User: How can a nanobody grip a site made largely of loops, where nonpolar side chains lie among exposed backbone groups and a few charges? The target is glutaredoxin from Finegoldia.

Target sequence: MFEINVYTTNDDPLYDKTIKCIKDVLGEEDFNTYVRVLNIAKNEVSKEFLLENKINCVPVVRCNNYLVVGYDPEKIEKYINKGFDEYMQSKK

Starting nanobody: QVQLQESGGGLVQAGGSLRLSCAASGSIVSISMMTWYRQAPGKQREWVATMLPDEQLVYASSVEGRFTLSRDNAKNTVYLQMNSLKPEDTAVYYCNLFSLLGSYWGQGTQVTVSS

The predicted pose of the binder on its target:
């Protein structure tokens, strides 16, 4: 059950850049397969997760236990690749 | 309740500079996402630049290299230094403070760039 979560809200100014970055890393097919977009204005569990982790802004990209707060394309690529490696190891 | 006050707008000739300020009531600026938007008459509101709590700075391509964000946490104020101003920069500039606890807007400050 490998998934990548993108935490956002209504009118997130960095959302489009973040989505483009993730698509550049994964390609369209893997993006559609693994990425879930979570709008904290509509999803209290997602909002609570961010607050429990002392995160007060969006976007946030979560892959396994890795979090990228804000727009950081180098970390997004790094943590998506690392999360895929861990997922492939766990299938053995 | 967070209140935001923009200041520093005015009339300036093309090529000139202005520094906008966005002062917040309370010490929430250092943990919040601070965004500048602008709106010219008859146009939709346009994103300009965002400062994240960790001081990551992101700019719209139309202003990158000319505008610079900074903040003074002791004064709970974010600044937008606008250099090499062009007539198309003419707009009302709004600051927005976002956190998971709320989103707050200032009343705006007019920037007018004459040729």
């Amino acid at each position: 059950m490998f998934e990548i979560n993108v935490y956002t809200t209504n009118d997130d100014p960095l959302y489009d850049k973040t989505i483009k970055c993730i698509k550049d890393v994964l390609g369209e097919e893997d993006f559609n397969t693994y990425v879930r977009v979570l709008n904290i204005a509509k999803n209290e569990v997602s909002k609570e997760f961010l607050l429990e982790n002392k995160i007060n802004c969006v976007p946030v990209v979560r892959c396994n236990n890795y979090l990228v707060v804000g727009y950081d394309p180098e970390k997004i690529e790094k943590y998506i690749n690392k999360g895929f490696d861990e997922y492939m190891q766990s299938k053995k | 309740q967070v209140q935001l006050q923009e200041s520093g707008g005015g009339l300036v000739q093309a090529g000139g500079s202005l520094r906008l300020s966005c002062a917040a009531s309370g010490s929430i600026v250092s943990i919040s996402m601070m965004t500048w938007y602008r709106q010219a008459p008859g146009k939709q509101r346009e994103w300009v630049a965002t400062m994240l709590p960790d001081e990551q700075l992101v700019y719209a391509s139309s202003v990158e290299g000319r505008f610079t964000l900074s903040r003074d946490n002791a004064k709970n104020t974010v600044y937008l230094q606008m250099n090499s101003l062009k007539p198309e920069d003419t707009a009302v500039y709004y600051c927005n403070l976002f956190s998971l606890l709320g989103s707050y807007w200032g009343q705006g400050t007019q920037v007018t760039v004459s040729s």

Expert: It has to cover the nonpolar patches while offering partners to the polar groups it takes away from water. The structures and binding outcomes here are computational estimates, not measurements. Numbering runs sequentially along each chain, without an antibody scheme.

At the start, binder M33, L52, P53 and F98 gather around target C57. Binder W47 and V58 lie against target L14 and K17, while binder Q56 meets target Y71 and binder L100 reaches target L50 and L51.

User: What does Q56R do in the binder's CDR2?

Expert: Predicted binding is improved, and this mutant becomes the template, the best design so far. Glutamine rests against target Y71 and hydrogen-bonds to its backbone. Arginine gives up the packing but keeps that bond and adds one to the backbone of target V69, while binder L52 leaves target C57. A longer side chain with more hydrogen-bond donors probably suits this exposed backbone.

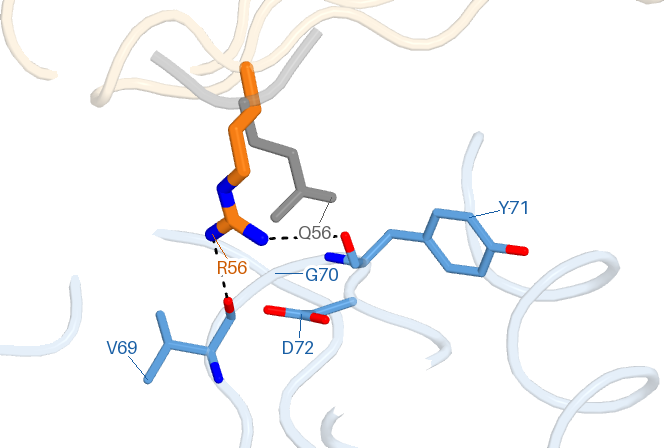
Q56R beside target V69, G70, Y71 and D72, with the old side chain gray, the new one orange and target residues blue. Here and below, any dashes link polar atoms that lie close in one sampled model; the description keeps to bonds found in a majority of the models.

User: And P53K, in the same loop?

Expert: Predicted binding is sharply reduced, so P53 stays. Proline sits against target C57, but the lysine mutant cannot be placed reliably on the target. Trading a rigid ring for a flexible, charged chain may disturb the loop.

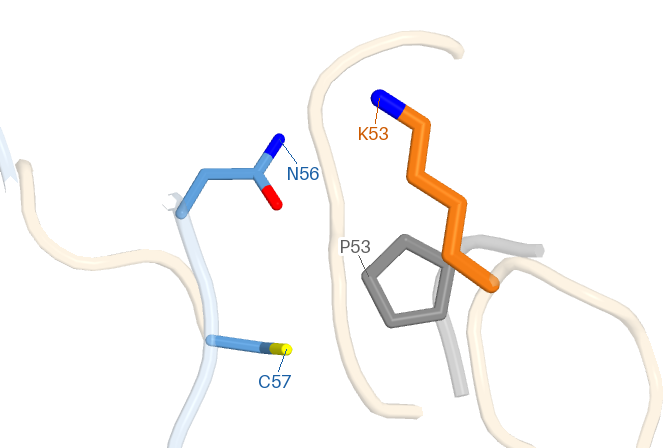
P53K with target N56 and C57.

User: What about L100F in CDR3?

Expert: This reduces predicted binding and is dropped. Leucine touches target L50, L51 and N56, and its backbone hydrogen-bonds to target K47. Phenylalanine extends the packing to target I40 and C57 but loses the bond. The ring may be too bulky to let the backbone settle well.

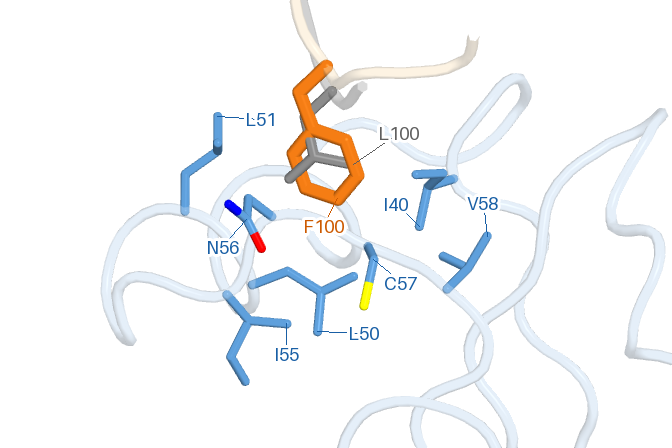
L100F among target I40, L50, L51, N56 and C57.

User: How does L100V compare?

Expert: It improves predicted binding and joins the template. Valine nestles among target I40, K47, L50, L51 and N56, and its backbone bonds to N56 in place of K47. Binder L101 also gains contact with target L51. The smaller side chain seems to let CDR3 seat more snugly.

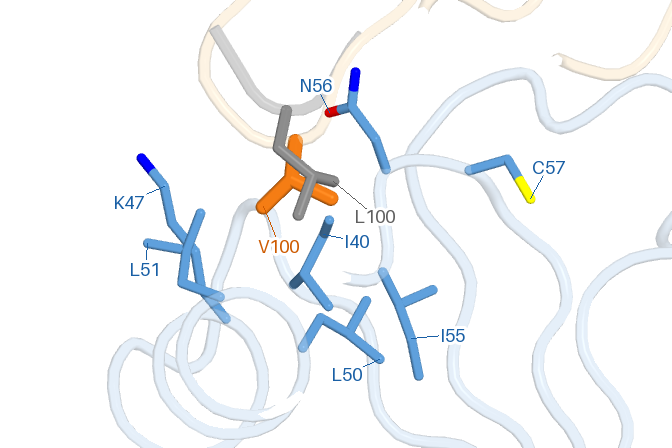
L100V among target I40, K47, L50, L51 and N56.

User: What happens on restoring glutamine with R56Q?

Expert: Predicted binding is greatly reduced, so arginine remains. In this template R56 bonds to the backbone of target V69 and Y71 and also forms a salt bridge with target D72. Glutamine retains only the Y71 bond. Among other shifts, binder I31 loses its backbone bond to target N56. Both reach and positive charge appear to matter.

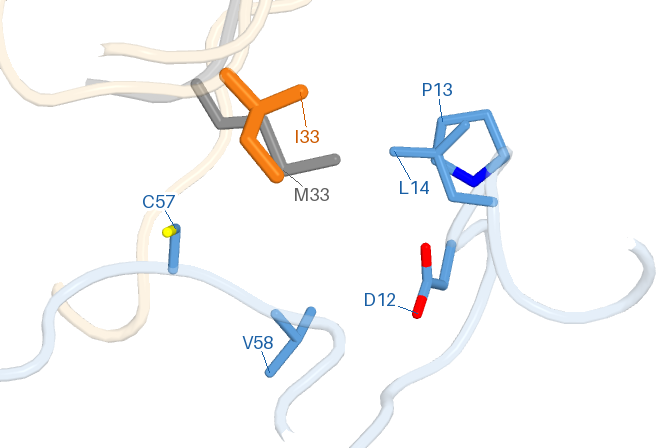
M33I is a separate change, shown beside target P13, L14, C57 and V58.

User: What is predicted for M33I in CDR1?

Expert: A large reduction in predicted binding, which leaves the template as it is. Methionine spreads across target P13, L14, C57 and V58, whereas the isoleucine mutant has no dependable bound arrangement. Isoleucine branches next to the backbone and may not fit where a slender chain does.

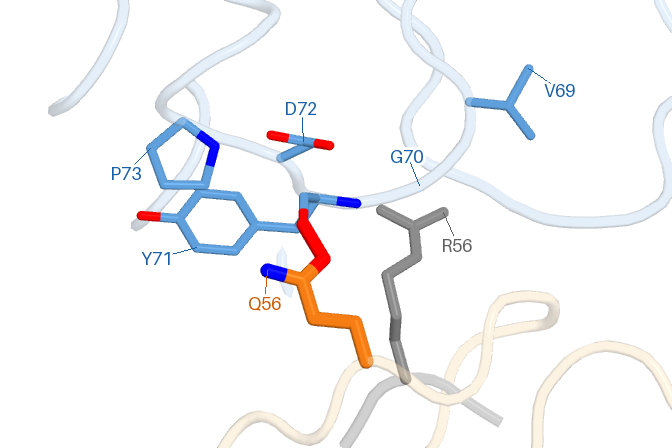
R56Q, the reversion to glutamine, beside target V69, Y71 and D72.

User: How does I31L+M33Q fare?

Expert: Predicted binding is reduced, and neither change is kept. The backbone bond from binder I31 to target N56 gives way to a glancing touch by leucine. Q33 stays against target C57 and bonds to the backbone of target V58, but gives up methionine's packing with P13, L14 and V58. Binder T35 also leaves target P13. This mutant alone cannot show which change is responsible.

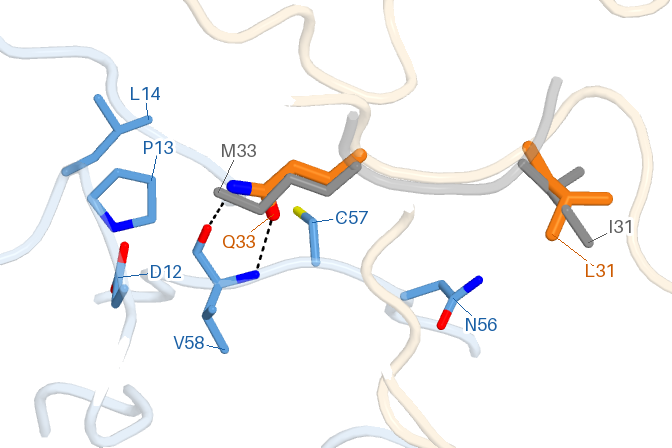
I31L+M33Q with target P13, L14, N56, C57 and V58.

User: What does L52I do?

Expert: It reduces predicted binding, so L52 stays. Leucine here touches only target G70, while isoleucine also meets target L14, C57 and Y71. The wider contact does not explain the outcome, though branching near the backbone might strain CDR2.

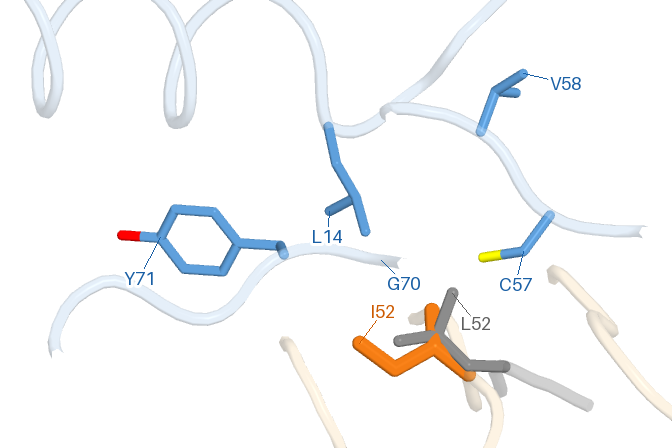
L52I with target L14, C57, G70 and Y71.

User: And a larger ring in CDR3, F98W?

Expert: Predicted binding is essentially unchanged, and the template keeps F98. Tryptophan preserves the contacts with target T9, C57 and V58 and adds I40. However, hydrogen bonds from binder I31 to target N56 and from binder Y37 to the backbone of target D11 disappear. Gains and losses may cancel.

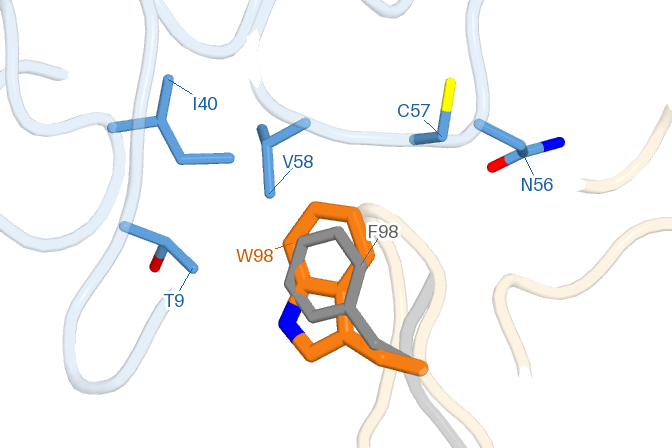
F98W with target T9, I40, C57 and V58.

User: What follows from R56Y?

Expert: Predicted binding is strongly reduced, and the change is discarded. Tyrosine lies against target D72 but replaces neither the salt bridge nor the bonds to the backbone of target V69 and Y71. As with glutamine, a neutral side chain seems a poor substitute for arginine beside this acidic residue.

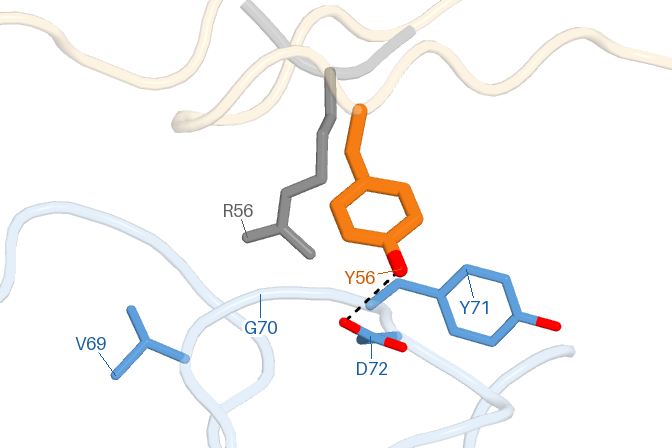
R56Y beside target V69, Y71 and D72.

User: What about R56P+L101F?

Expert: The pair greatly reduces predicted binding, so the template stands. R56's polar network and L101's contact with target L51 give way to a complex too uncertain to interpret. Proline cannot donate hydrogen bonds, making it a plausible cause, but its effect is not separated from that of L101F.

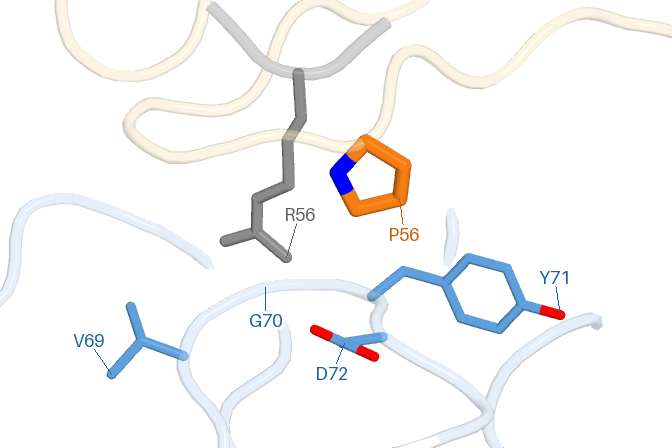
R56P beside target V69, Y71 and D72.

User: How does M33Q+L57T turn out?

Expert: Predicted binding is about the same, and the pair is not adopted. Q33 again trades methionine's broad packing for contact with target C57 and a bond to the backbone of target V58. Binder position 57 makes no lasting contact as either residue. Glutamine therefore looks tolerable, which casts suspicion on I31L in the earlier pair, unless L57T compensates indirectly here.

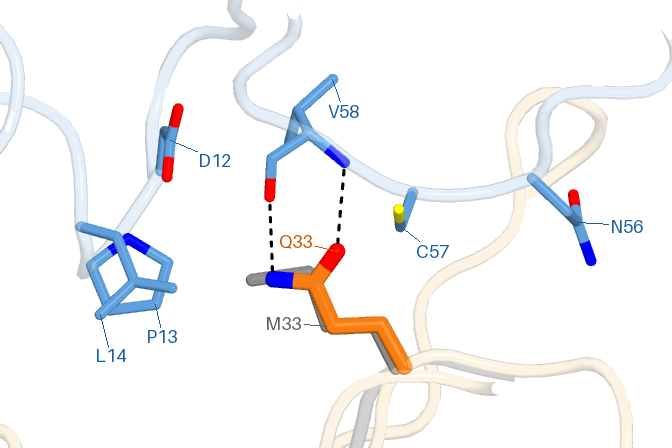
M33Q with target P13, L14, C57 and V58.

User: And M33V?

Expert: Predicted binding is much reduced, so methionine stays. Valine reaches target C57 but not P13, L14 or V58. Binder F98 also leaves target C57, and binder Y37 loses its bond to target D11. Taken with isoleucine and glutamine, this suggests a preference for a long chain with no branch near the backbone.

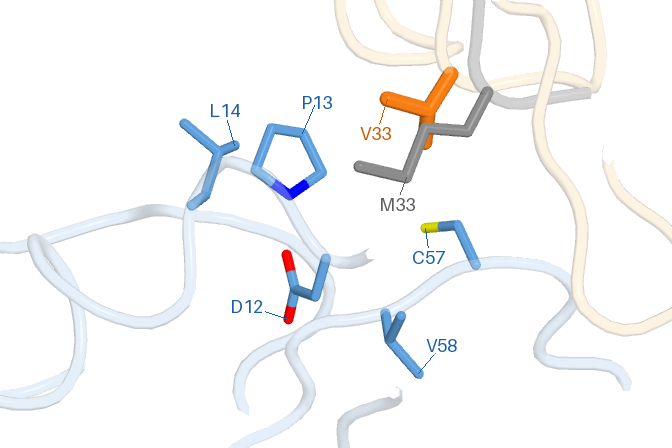
M33V with target P13, L14, C57 and V58.

User: What do the binder changes V58Y+S99T do?

Expert: Together they improve predicted binding, and both enter the template. Binder V58 touches target L14, K17 and Y71. Tyrosine lets go of K17 but bonds to the backbone of Y71, as binder R56 loses its own bond there. T99 rests against target N56, which serine only grazes, and binder L52 shifts from target G70 to C57. Either change, or both, could supply the gain.

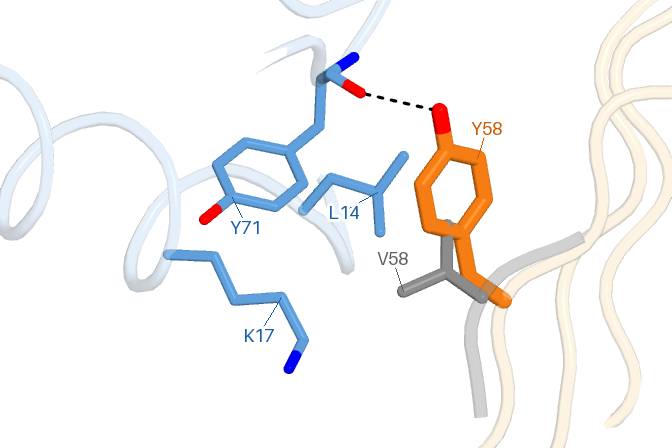
Binder V58Y with target L14, K17 and Y71.

User: What is the effect of L52Y?

Expert: Predicted binding is reduced, and leucine is retained. Beyond leucine's contact with target C57, tyrosine meets target L14, G70 and Y71 and bonds to the backbone of target V58 and Y71. These contacts do not account for the decline. As with L52I, touching more of the target need not mean fitting better.

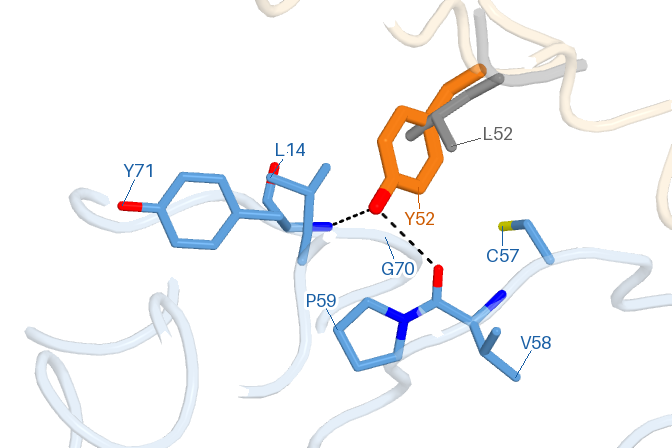
L52Y with target L14, C57, V58, G70 and Y71.

User: How about P53V?

Expert: This mutant has reduced predicted binding and is set aside. Proline's contact with target C57 vanishes, valine finds no stable partner, and binder T99 leaves target N56. Together with P53K, this suggests that proline holds CDR2 in a useful shape.

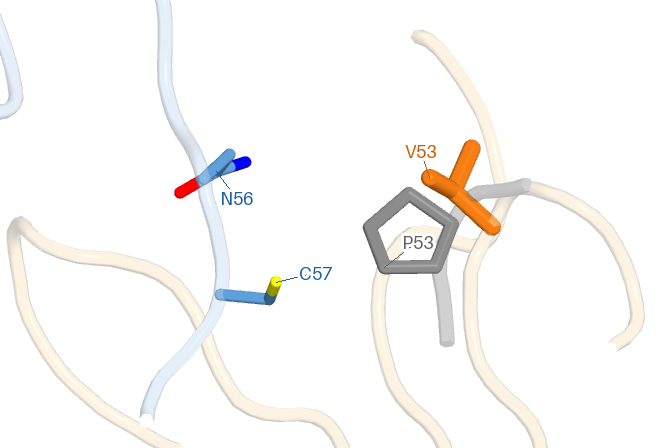
P53V with target N56 and C57.

User: What happens with Y58V+V100L?

Expert: Predicted binding is reduced, so Y58 and V100 remain. Binder V58 regains target K17 but lacks tyrosine's bond to target Y71. L100 loses target I40 and moves its backbone bond from target N56 back to K47, while binder T99 and L101 lose their packing. This agrees with the earlier preference for V100, but does not isolate the contribution of Y58.

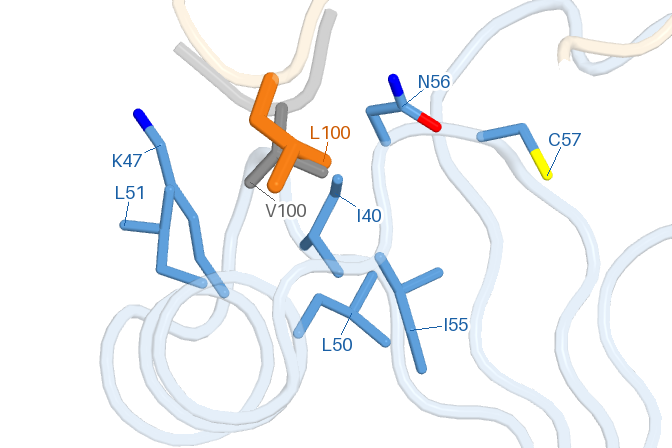
V100L among target I40, K47, L50, L51 and N56.

User: Which design is best overall?

Expert: The one carrying Q56R+V58Y+S99T+L100V. Its predicted binding is greatly improved over the start, and its interface is modelled with confidence.

Final nanobody: QVQLQESGGGLVQAGGSLRLSCAASGSIVSISMMTWYRQAPGKQREWVATMLPDERLYYASSVEGRFTLSRDNAKNTVYLQMNSLKPEDTAVYYCNLFTVLGSYWGQGTQVTVSS

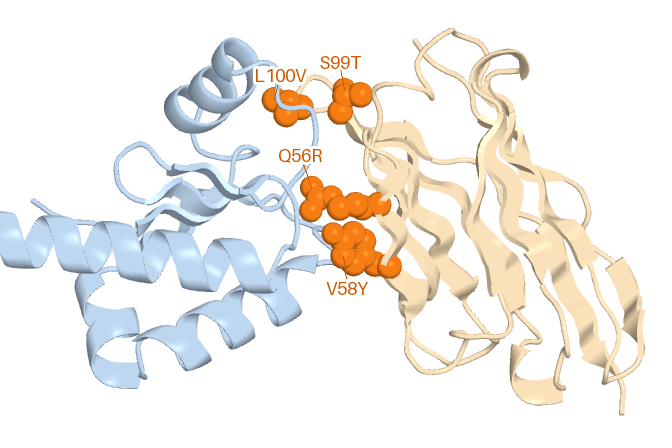
The final complex, with the target pale blue, the binder pale orange and side chains that differ from the start as orange spheres.

User: What does this target want from a binder?

Expert: The predictions favor nonpolar cover around target C57, supplied by binder M33, L52, P53 and F98, with binder W47 against target P13 and K17. They favor arginine at binder 56 to pair with target D72 and the nearby backbone, and compact valine at 100 beside target I40, L50 and L51. Binder Y58 and T99 are favored as a pair, meeting target Y71 and N56. Tryptophan at 98, and possibly glutamine at 33, are tolerated without gain.

They disfavor branching near the backbone at binder 33, neutral replacements at 56, giving up proline at 53, and larger side chains at 100. Isoleucine and tyrosine at 52 are also disfavored, despite their extra contacts.